# A nanobody against a Rhodobacterales PqqD family protein

The site on this PqqD family protein from Rhodobacterales poses a mixed chemical problem. Helices and strands meet to present hydrophobic side chains, acidic groups and exposed backbone close together, so a nanobody has to cover greasy surface without stranding polar atoms. Every structure and binding effect described here is predicted by computation, and none is measured.

Target sequence: MKEDIMRYERSANMMVAEMDGDLVMMDIDQGSYFAINPVGGHLWQQLETPQTLAGLVESVTKAFATDDASQVKTDVEGFLADMAHNNLIREIRA

Starting nanobody: QVQLQESGGGLVQAGGSLRLSCAASGTISSLSTMGWYRQAPGKEREFVATIAYGGTANYADSVKGRFTISRDNAKNTVYLQMNSLKPEDTAVYYCAVTRALRPINGGDYAYWGQGTQVTVSS

Predicted structure:
Amino acid sequence: MKEDIMRYERSANMMVAEMDGDLVMMDIDQGSYFAINPVGGHLWQQLETPQTLAGLVESVTKAFATDDASQVKTDVEGFLADMAHNNLIREIRA
Amino acid sequence: QVQLQESGGGLVQAGGSLRLSCAASGTISSLSTMGWYRQAPGKEREFVATIAYGGTANYADSVKGRFTISRDNAKNTVYLQMNSLKPEDTAVYYCAVTRALRPINGGDYAYWGQGTQVTVSS
């Protein structure tokens, strides 16, 4: 069985500023603003290069010491869906 | 939507202890961060402590070693145990929840509670 490996990559040009211990990101092209917490910031940083879902889940689990990888996977899927809905990332195959 | 309700504030003498609680309603993602901020009269709101879903905590230097943040994910509740309280700790303490990603619509940057007063007498 042959499967394409789905990856996610940034698709927006964002400016980042710090506010009250969180990050604020602005989509320069659309003028949209987003609040991003430290976990979201970590995920955005990982997406400097294309990443698989599994890679992102592993990265969050290690960085934030969570024991519930299944719940983290579900929540990362939601985060990626939110990012894609806002045109911040896109899916690619490699 | 998340609604936050703080409790546990009050008046205490210097050297005393208080425990703040903040209950959140609604769905809290494992990617969320919960925390406490405070604002004294005439001062800007300042960071106190945050805790990630998995328990990783961060503290402002001014409270390290005296305050302990914890969370109960089954109850969507965060706690702040405040020991060795000083008059400088007098402030309104606000609970906050920040999501991994949230579009900002006119100040929807984070969900905030209404605040609870902590007063430390000398």

Numbering runs sequentially along each chain, without an antibody scheme. All mutations are in the nanobody, and each candidate is built on and compared with the current lead, initially the starting design.

## L31I + T33P

With L31I + T33P in CDR1, predicted affinity falls sharply. The binder's Leu31 lies against target Val39, Asp75, Val76 and Phe79, while its Thr33 only grazes the surface. The candidate has no reliable pose; either isoleucine's branching or proline's rigidity could be responsible.

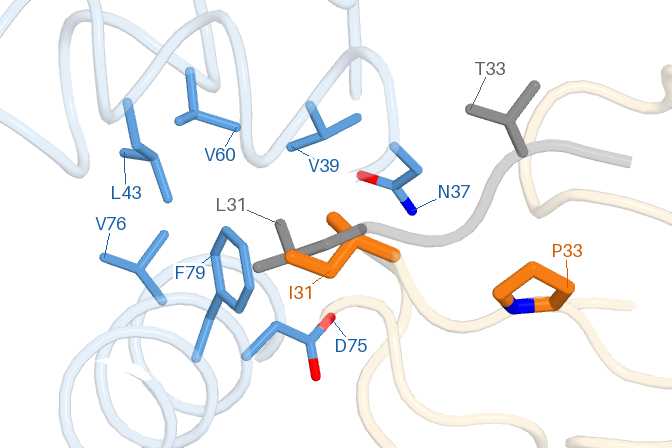
L31I + T33P near target Asn37, Val39 and Phe79, with old side chains gray, new ones orange and target residues blue. Here and below, any dashes link polar atoms that lie close in one sampled model; the discussion ignores those that don't recur across predictions.

## L31N + Y109D

L31N + Y109D underperforms in silico and cannot be placed with confidence. Both mutations put polar groups where hydrophobic contacts are likely useful: CDR3's Tyr109 covers target Met19, Val24 and Ala35. An aspartate there might also repel target Asp22.

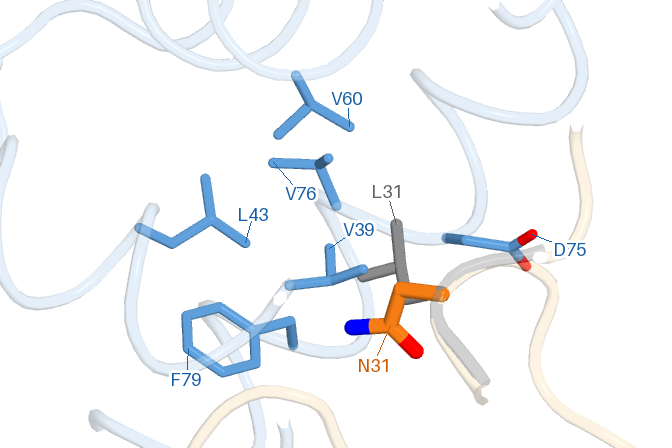
L31N, laid onto the earlier pose, near target Val39, Val76 and Phe79.

## L101G

The predicted effect of L101G is strongly negative. Leu101 in CDR3 nestles among target Phe34, Phe79, Asp82, Met83 and Leu88, and without its side chain no dependable pose emerges. This single mutation suggests a hydrophobic anchor.

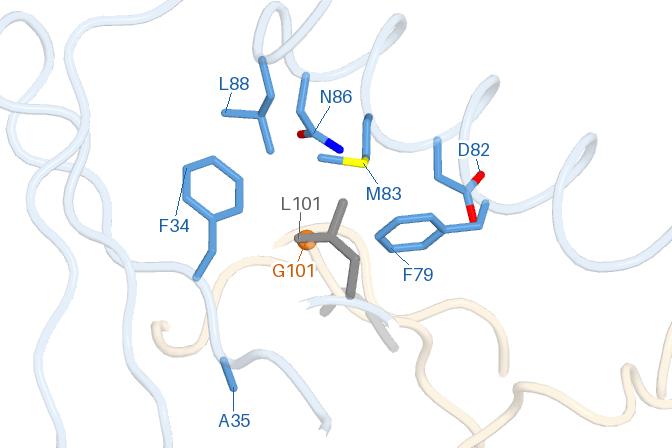
L101G among target Phe34, Phe79, Met83 and Leu88.

## A100P

A100P leaves predicted affinity essentially level and is not kept. Like alanine, proline at this CDR3 position touches target Phe79 and makes a main-chain hydrogen bond with Asn37. Elsewhere, the binder's Ala52 gains target Phe64 while its Tyr109 loses Met19.

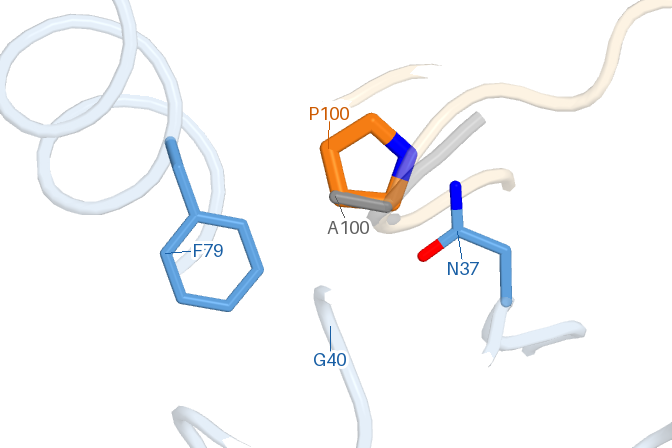
A100P beside target Asn37, Gly40 and Phe79.

## L31Q + S32R

L31Q + S32R underperforms badly in silico, leaving the pose uncertain. Glutamine brings an amide to Leu31's largely nonpolar patch, and a bulky arginine replaces a serine that only brushes target Asn37. Either could disrupt CDR1.

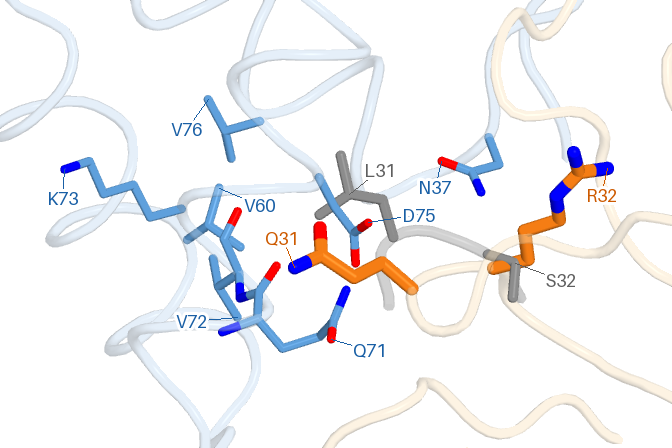
L31Q + S32R, laid onto the earlier pose, near target Asn37, Asp75 and Val76.

## A100T + R102K

Predicted affinity drops steeply for A100T + R102K, with no trustworthy pose. The original residues hydrogen-bond, backbone to backbone, with target Asn37 and Ala35, respectively. Threonine might fit poorly where alanine and proline are accepted, but lysine's part cannot be separated.

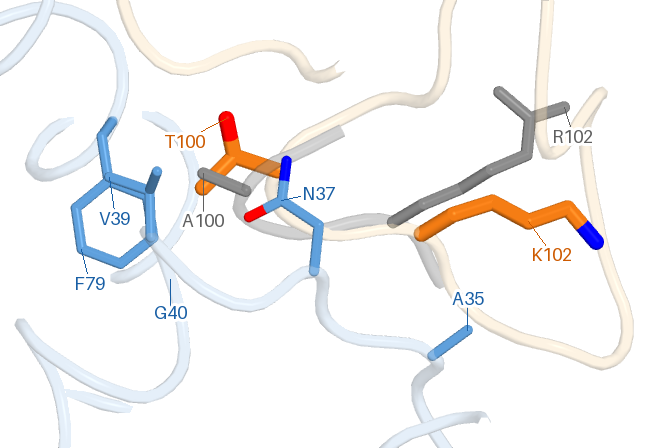
A100T + R102K near target Ala35, Asn37 and Phe79.

## P103R

P103R outperforms in silico and becomes the current lead. Arginine keeps proline's contact with target Phe34, and the gains appear next door in CDR3: Arg102 forms a salt bridge with target Asp22, and Asn105 hydrogen-bonds to the backbone of target Gly31 and Tyr33. The binder's Arg99 loses a main-chain bond to Asn37, and Tyr109 leaves Met19. Removing the proline ring may let the loop settle better along the strand.

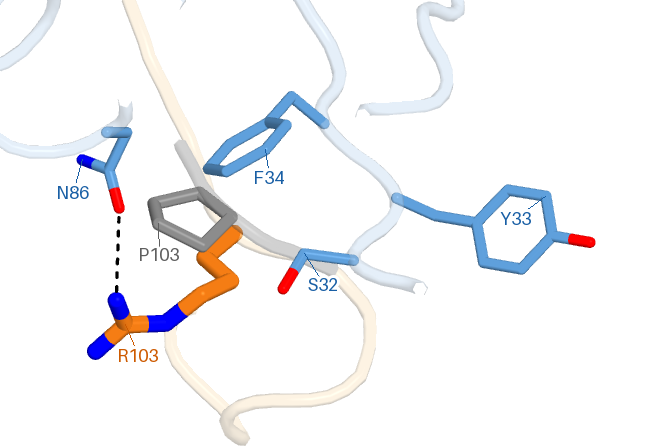
P103R beside target Ser32, Tyr33, Phe34 and Asn86.

## T98D + N105D

For T98D + N105D the predicted effect is positive, and both mutations are carried forward. Asp98 preserves the backbone bond to target Asn37 but sits near the like-charged Asp22. Asp105 keeps target Ser32 and the bond to Tyr33's backbone, losing the one to Gly31. These contacts do not explain the gain.

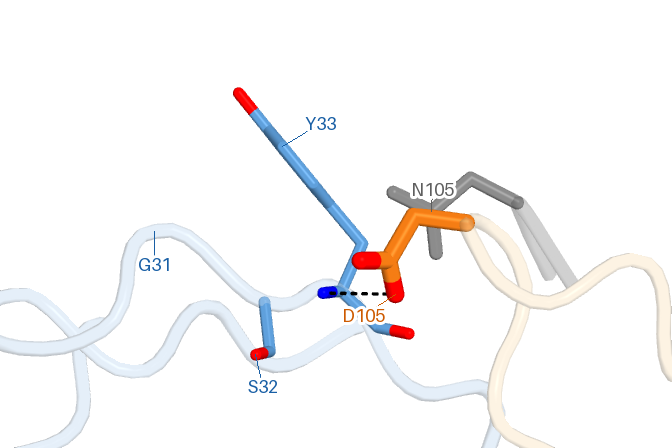
N105D beside target Gly31, Ser32 and Tyr33.

## L31N + T33D

L31N + T33D makes predicted affinity fall a long way. The pose shifts, with Asn31 abandoning leucine's patch to hydrogen-bond with target Asp82. Asp33 bonds to target Asn37, but the binder's Ser30 loses its bonds to Asp75. The new polar contacts apparently cannot replace the original CDR1 fit.

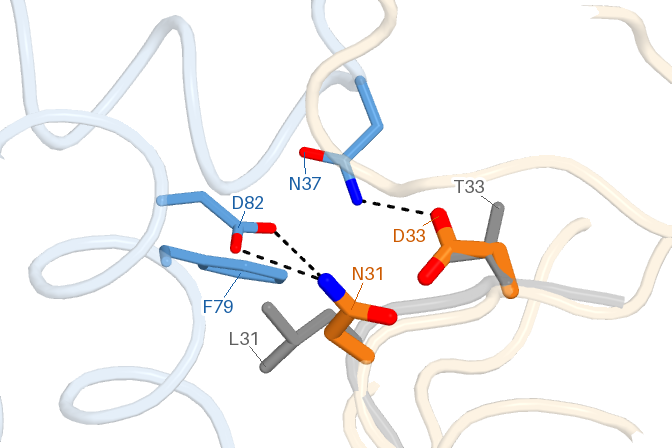
L31N + T33D, with the old binder laid onto the new pose, near target Asn37, Phe79 and Asp82.

## G54R

The predicted effect of G54R in CDR2 is negative. Arginine rests against target Phe64 and Ala65, which glycine scarcely reaches, while the binder's Thr33 loses touch with Asn37. The added contact may cost the loop a conformation that suits glycine.

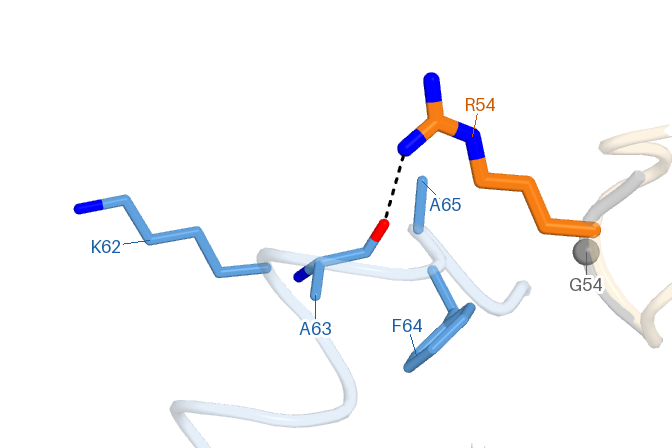
G54R beside target Ala63, Phe64 and Ala65.

## N58D + I104V

N58D + I104V performs about the same in silico and is set aside. Valine retains isoleucine's contacts with target Tyr33, Phe34 and Ala35, including the main-chain bond to Tyr33, so the smaller side chain seems sufficient. In CDR2, Asp58 gives up only a glancing contact with target Pro38.

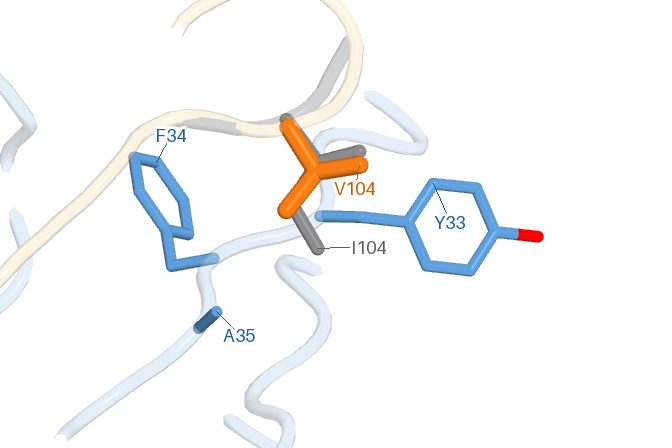
I104V against target Tyr33, Phe34 and Ala35.

## L101E + R103F

Predicted affinity falls heavily with L101E + R103F. Glutamate loses leucine's contacts with target Phe34, Ile36, Met83 and Leu88 and puts negative charge beside Asp82. Phenylalanine still touches Phe34 but cannot make the hydrogen bonds that Arg103 forms with target Ser32 and Asn86 in the current lead. Both plausibly contribute.

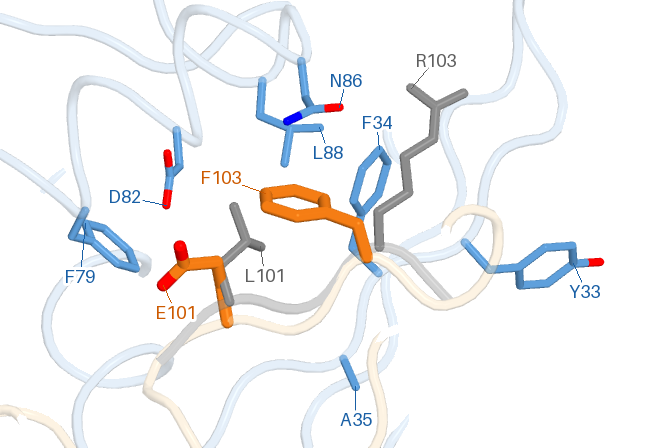
L101E + R103F near target Phe34, Phe79, Asp82 and Asn86.

## D98T + R103P

D98T + R103P, which restores two starting residues, has a large negative predicted effect. Threonine removes the like-charge pairing with target Asp22, but proline forfeits the bonds to Ser32 and Asn86, and the binder's Asp105 loses Ser32 and Tyr33. This fits the idea that position 103 helps seat its neighbors, though the two reversions are not separated.

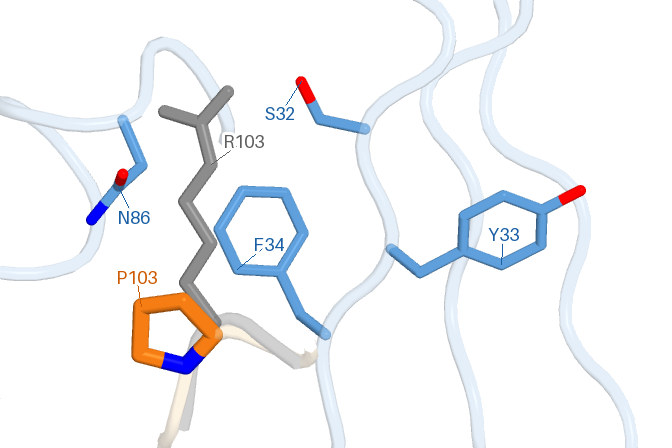
R103P beside target Ser32, Phe34 and Asn86.

## R99E + D105Y

R99E + D105Y underperforms in silico. Despite the charge reversal, Glu99 keeps the backbone bond to target Asn37. Tyr105 loses aspartate's contact with target Ser32 and its bond to Tyr33, hinting that this spot suits a short polar group, although glutamate may share the cost.

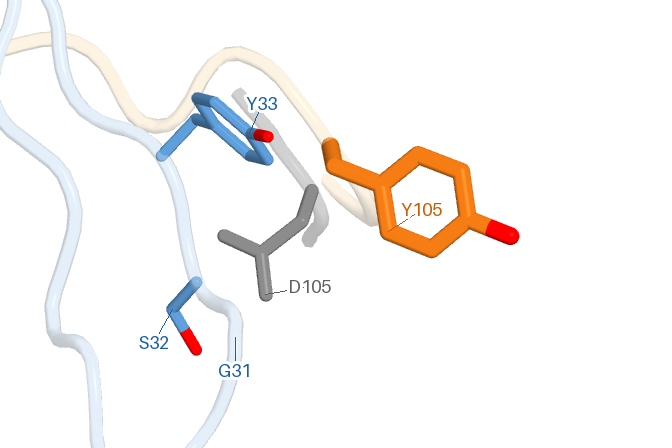
D105Y near target Gly31, Ser32 and Tyr33.

## L31G

With L31G alone, predicted affinity plunges and no convincing pose remains. Glycine leaves nothing to set against target Val39, Val76 and Phe79, and may also loosen CDR1. This isolates the importance of Leu31, which the paired mutations only suggest.

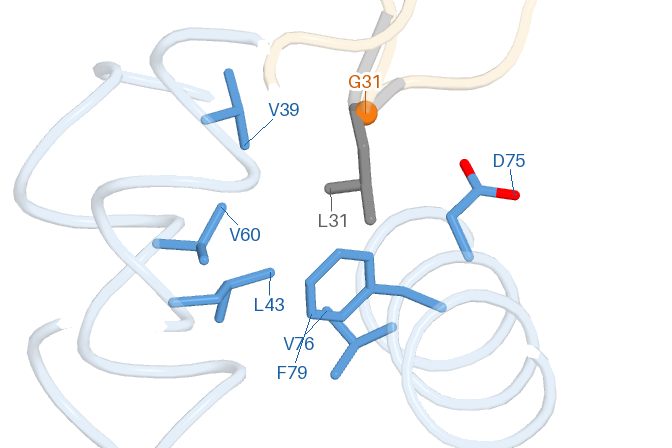
L31G, laid onto the earlier pose, near target Val39, Val76 and Phe79.

## S30D + G54S

The predicted effect of S30D + G54S is severely negative, and the binding mode is unresolved. Ser30 hydrogen-bonds to target Asp75, so an aspartate would probably exchange that bond for repulsion. Losing Gly54 may add to the penalty.

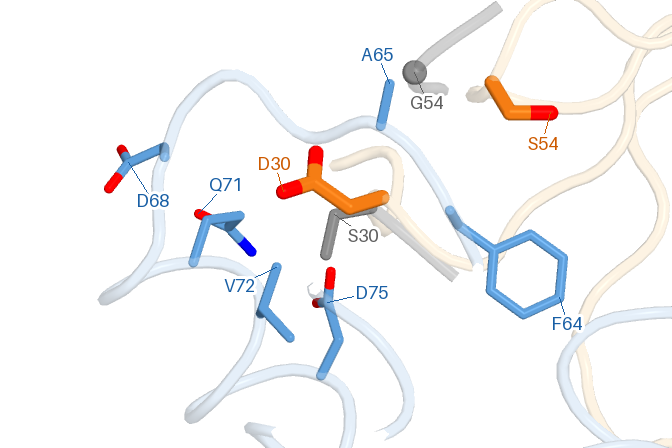
S30D + G54S near target Phe64, Ala65, Gln71 and Asp75.

## D98E

D98E is roughly neutral for predicted affinity, so aspartate stays. Glutamate makes the same backbone bond to target Asn37 and remains close to Asp22. The length of the acid seems to matter little.

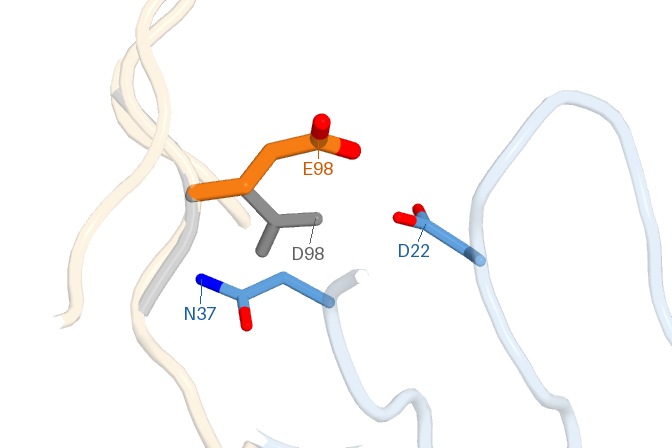
D98E near target Asp22 and Asn37.

## S30T + N58Y

Predicted affinity rises with S30T + N58Y, making this candidate the current lead. Threonine keeps serine's hydrogen bonds to target Asp75 and adds contact with Gln71, while Tyr58 lies against target Pro38, which asparagine hardly reaches. Both extend the interface, and either could account for the gain.

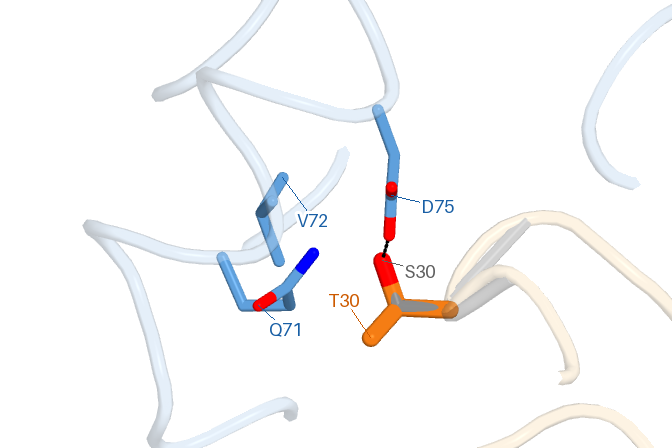
S30T beside target Gln71, Val72 and Asp75.

## S29L + Y58N

S29L + Y58N greatly underperforms in silico. Asn58 lets go of target Pro38. Leu29 gains a backbone bond to target Asp75, but neighboring Leu31 slips off Val76 and Phe79, and Asp98 loses its bond to Asn37. A new salt bridge from Arg99 to target Asp82 appears insufficient to compensate.

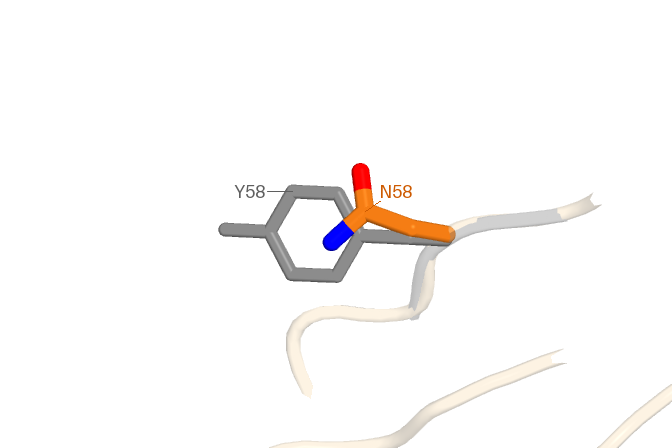
Y58N, with the old binder laid onto the new pose and no target residue close enough to draw.

## The resulting design

The best design carries S30T + N58Y + T98D + P103R + N105D. Its predicted affinity is far above the starting nanobody's, and its interface is modelled with confidence.

Final sequence: QVQLQESGGGLVQAGGSLRLSCAASGTISTLSTMGWYRQAPGKEREFVATIAYGGTAYYADSVKGRFTISRDNAKNTVYLQMNSLKPEDTAVYYCAVDRALRRIDGGDYAYWGQGTQVTVSS

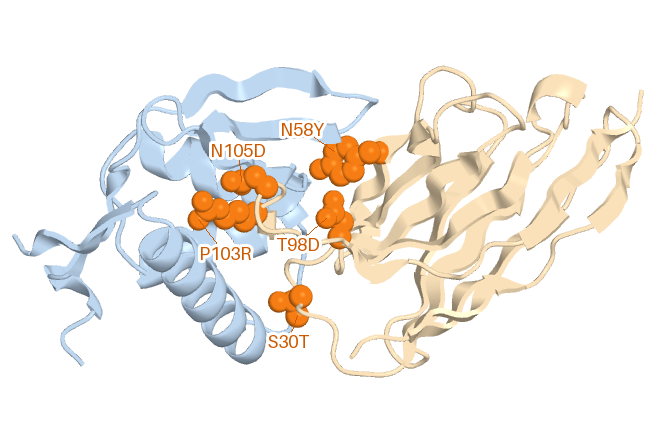
The whole final complex, with the target pale blue, the binder pale orange and side chains that differ from the start as orange spheres.

## What this target wants

The predictions favor two leucine anchors: binder Leu31 against target Val39, Val76 and Phe79, and binder Leu101 among Phe34, Phe79, Met83 and Leu88. Around them, CDR3 runs along target Tyr33, Ala35 and Asn37, hydrogen-bonding largely through its backbone. That stretch does well with an acid at 98, alanine or proline at 100, arginine at 103, isoleucine or valine at 104 and a short polar residue at 105. At the margins, the models favor a hydroxyl at binder position 30 for target Asp75, glycine at 54 and probably tyrosine at 58 over target Pro38.

The predictions argue against stripping or polarizing either anchor, proline at 103, and acids facing target Asp75 or Asp82, although an acid near Asp22 is tolerated. Extra contacts tend to accompany a predicted gain only when the anchors stay seated.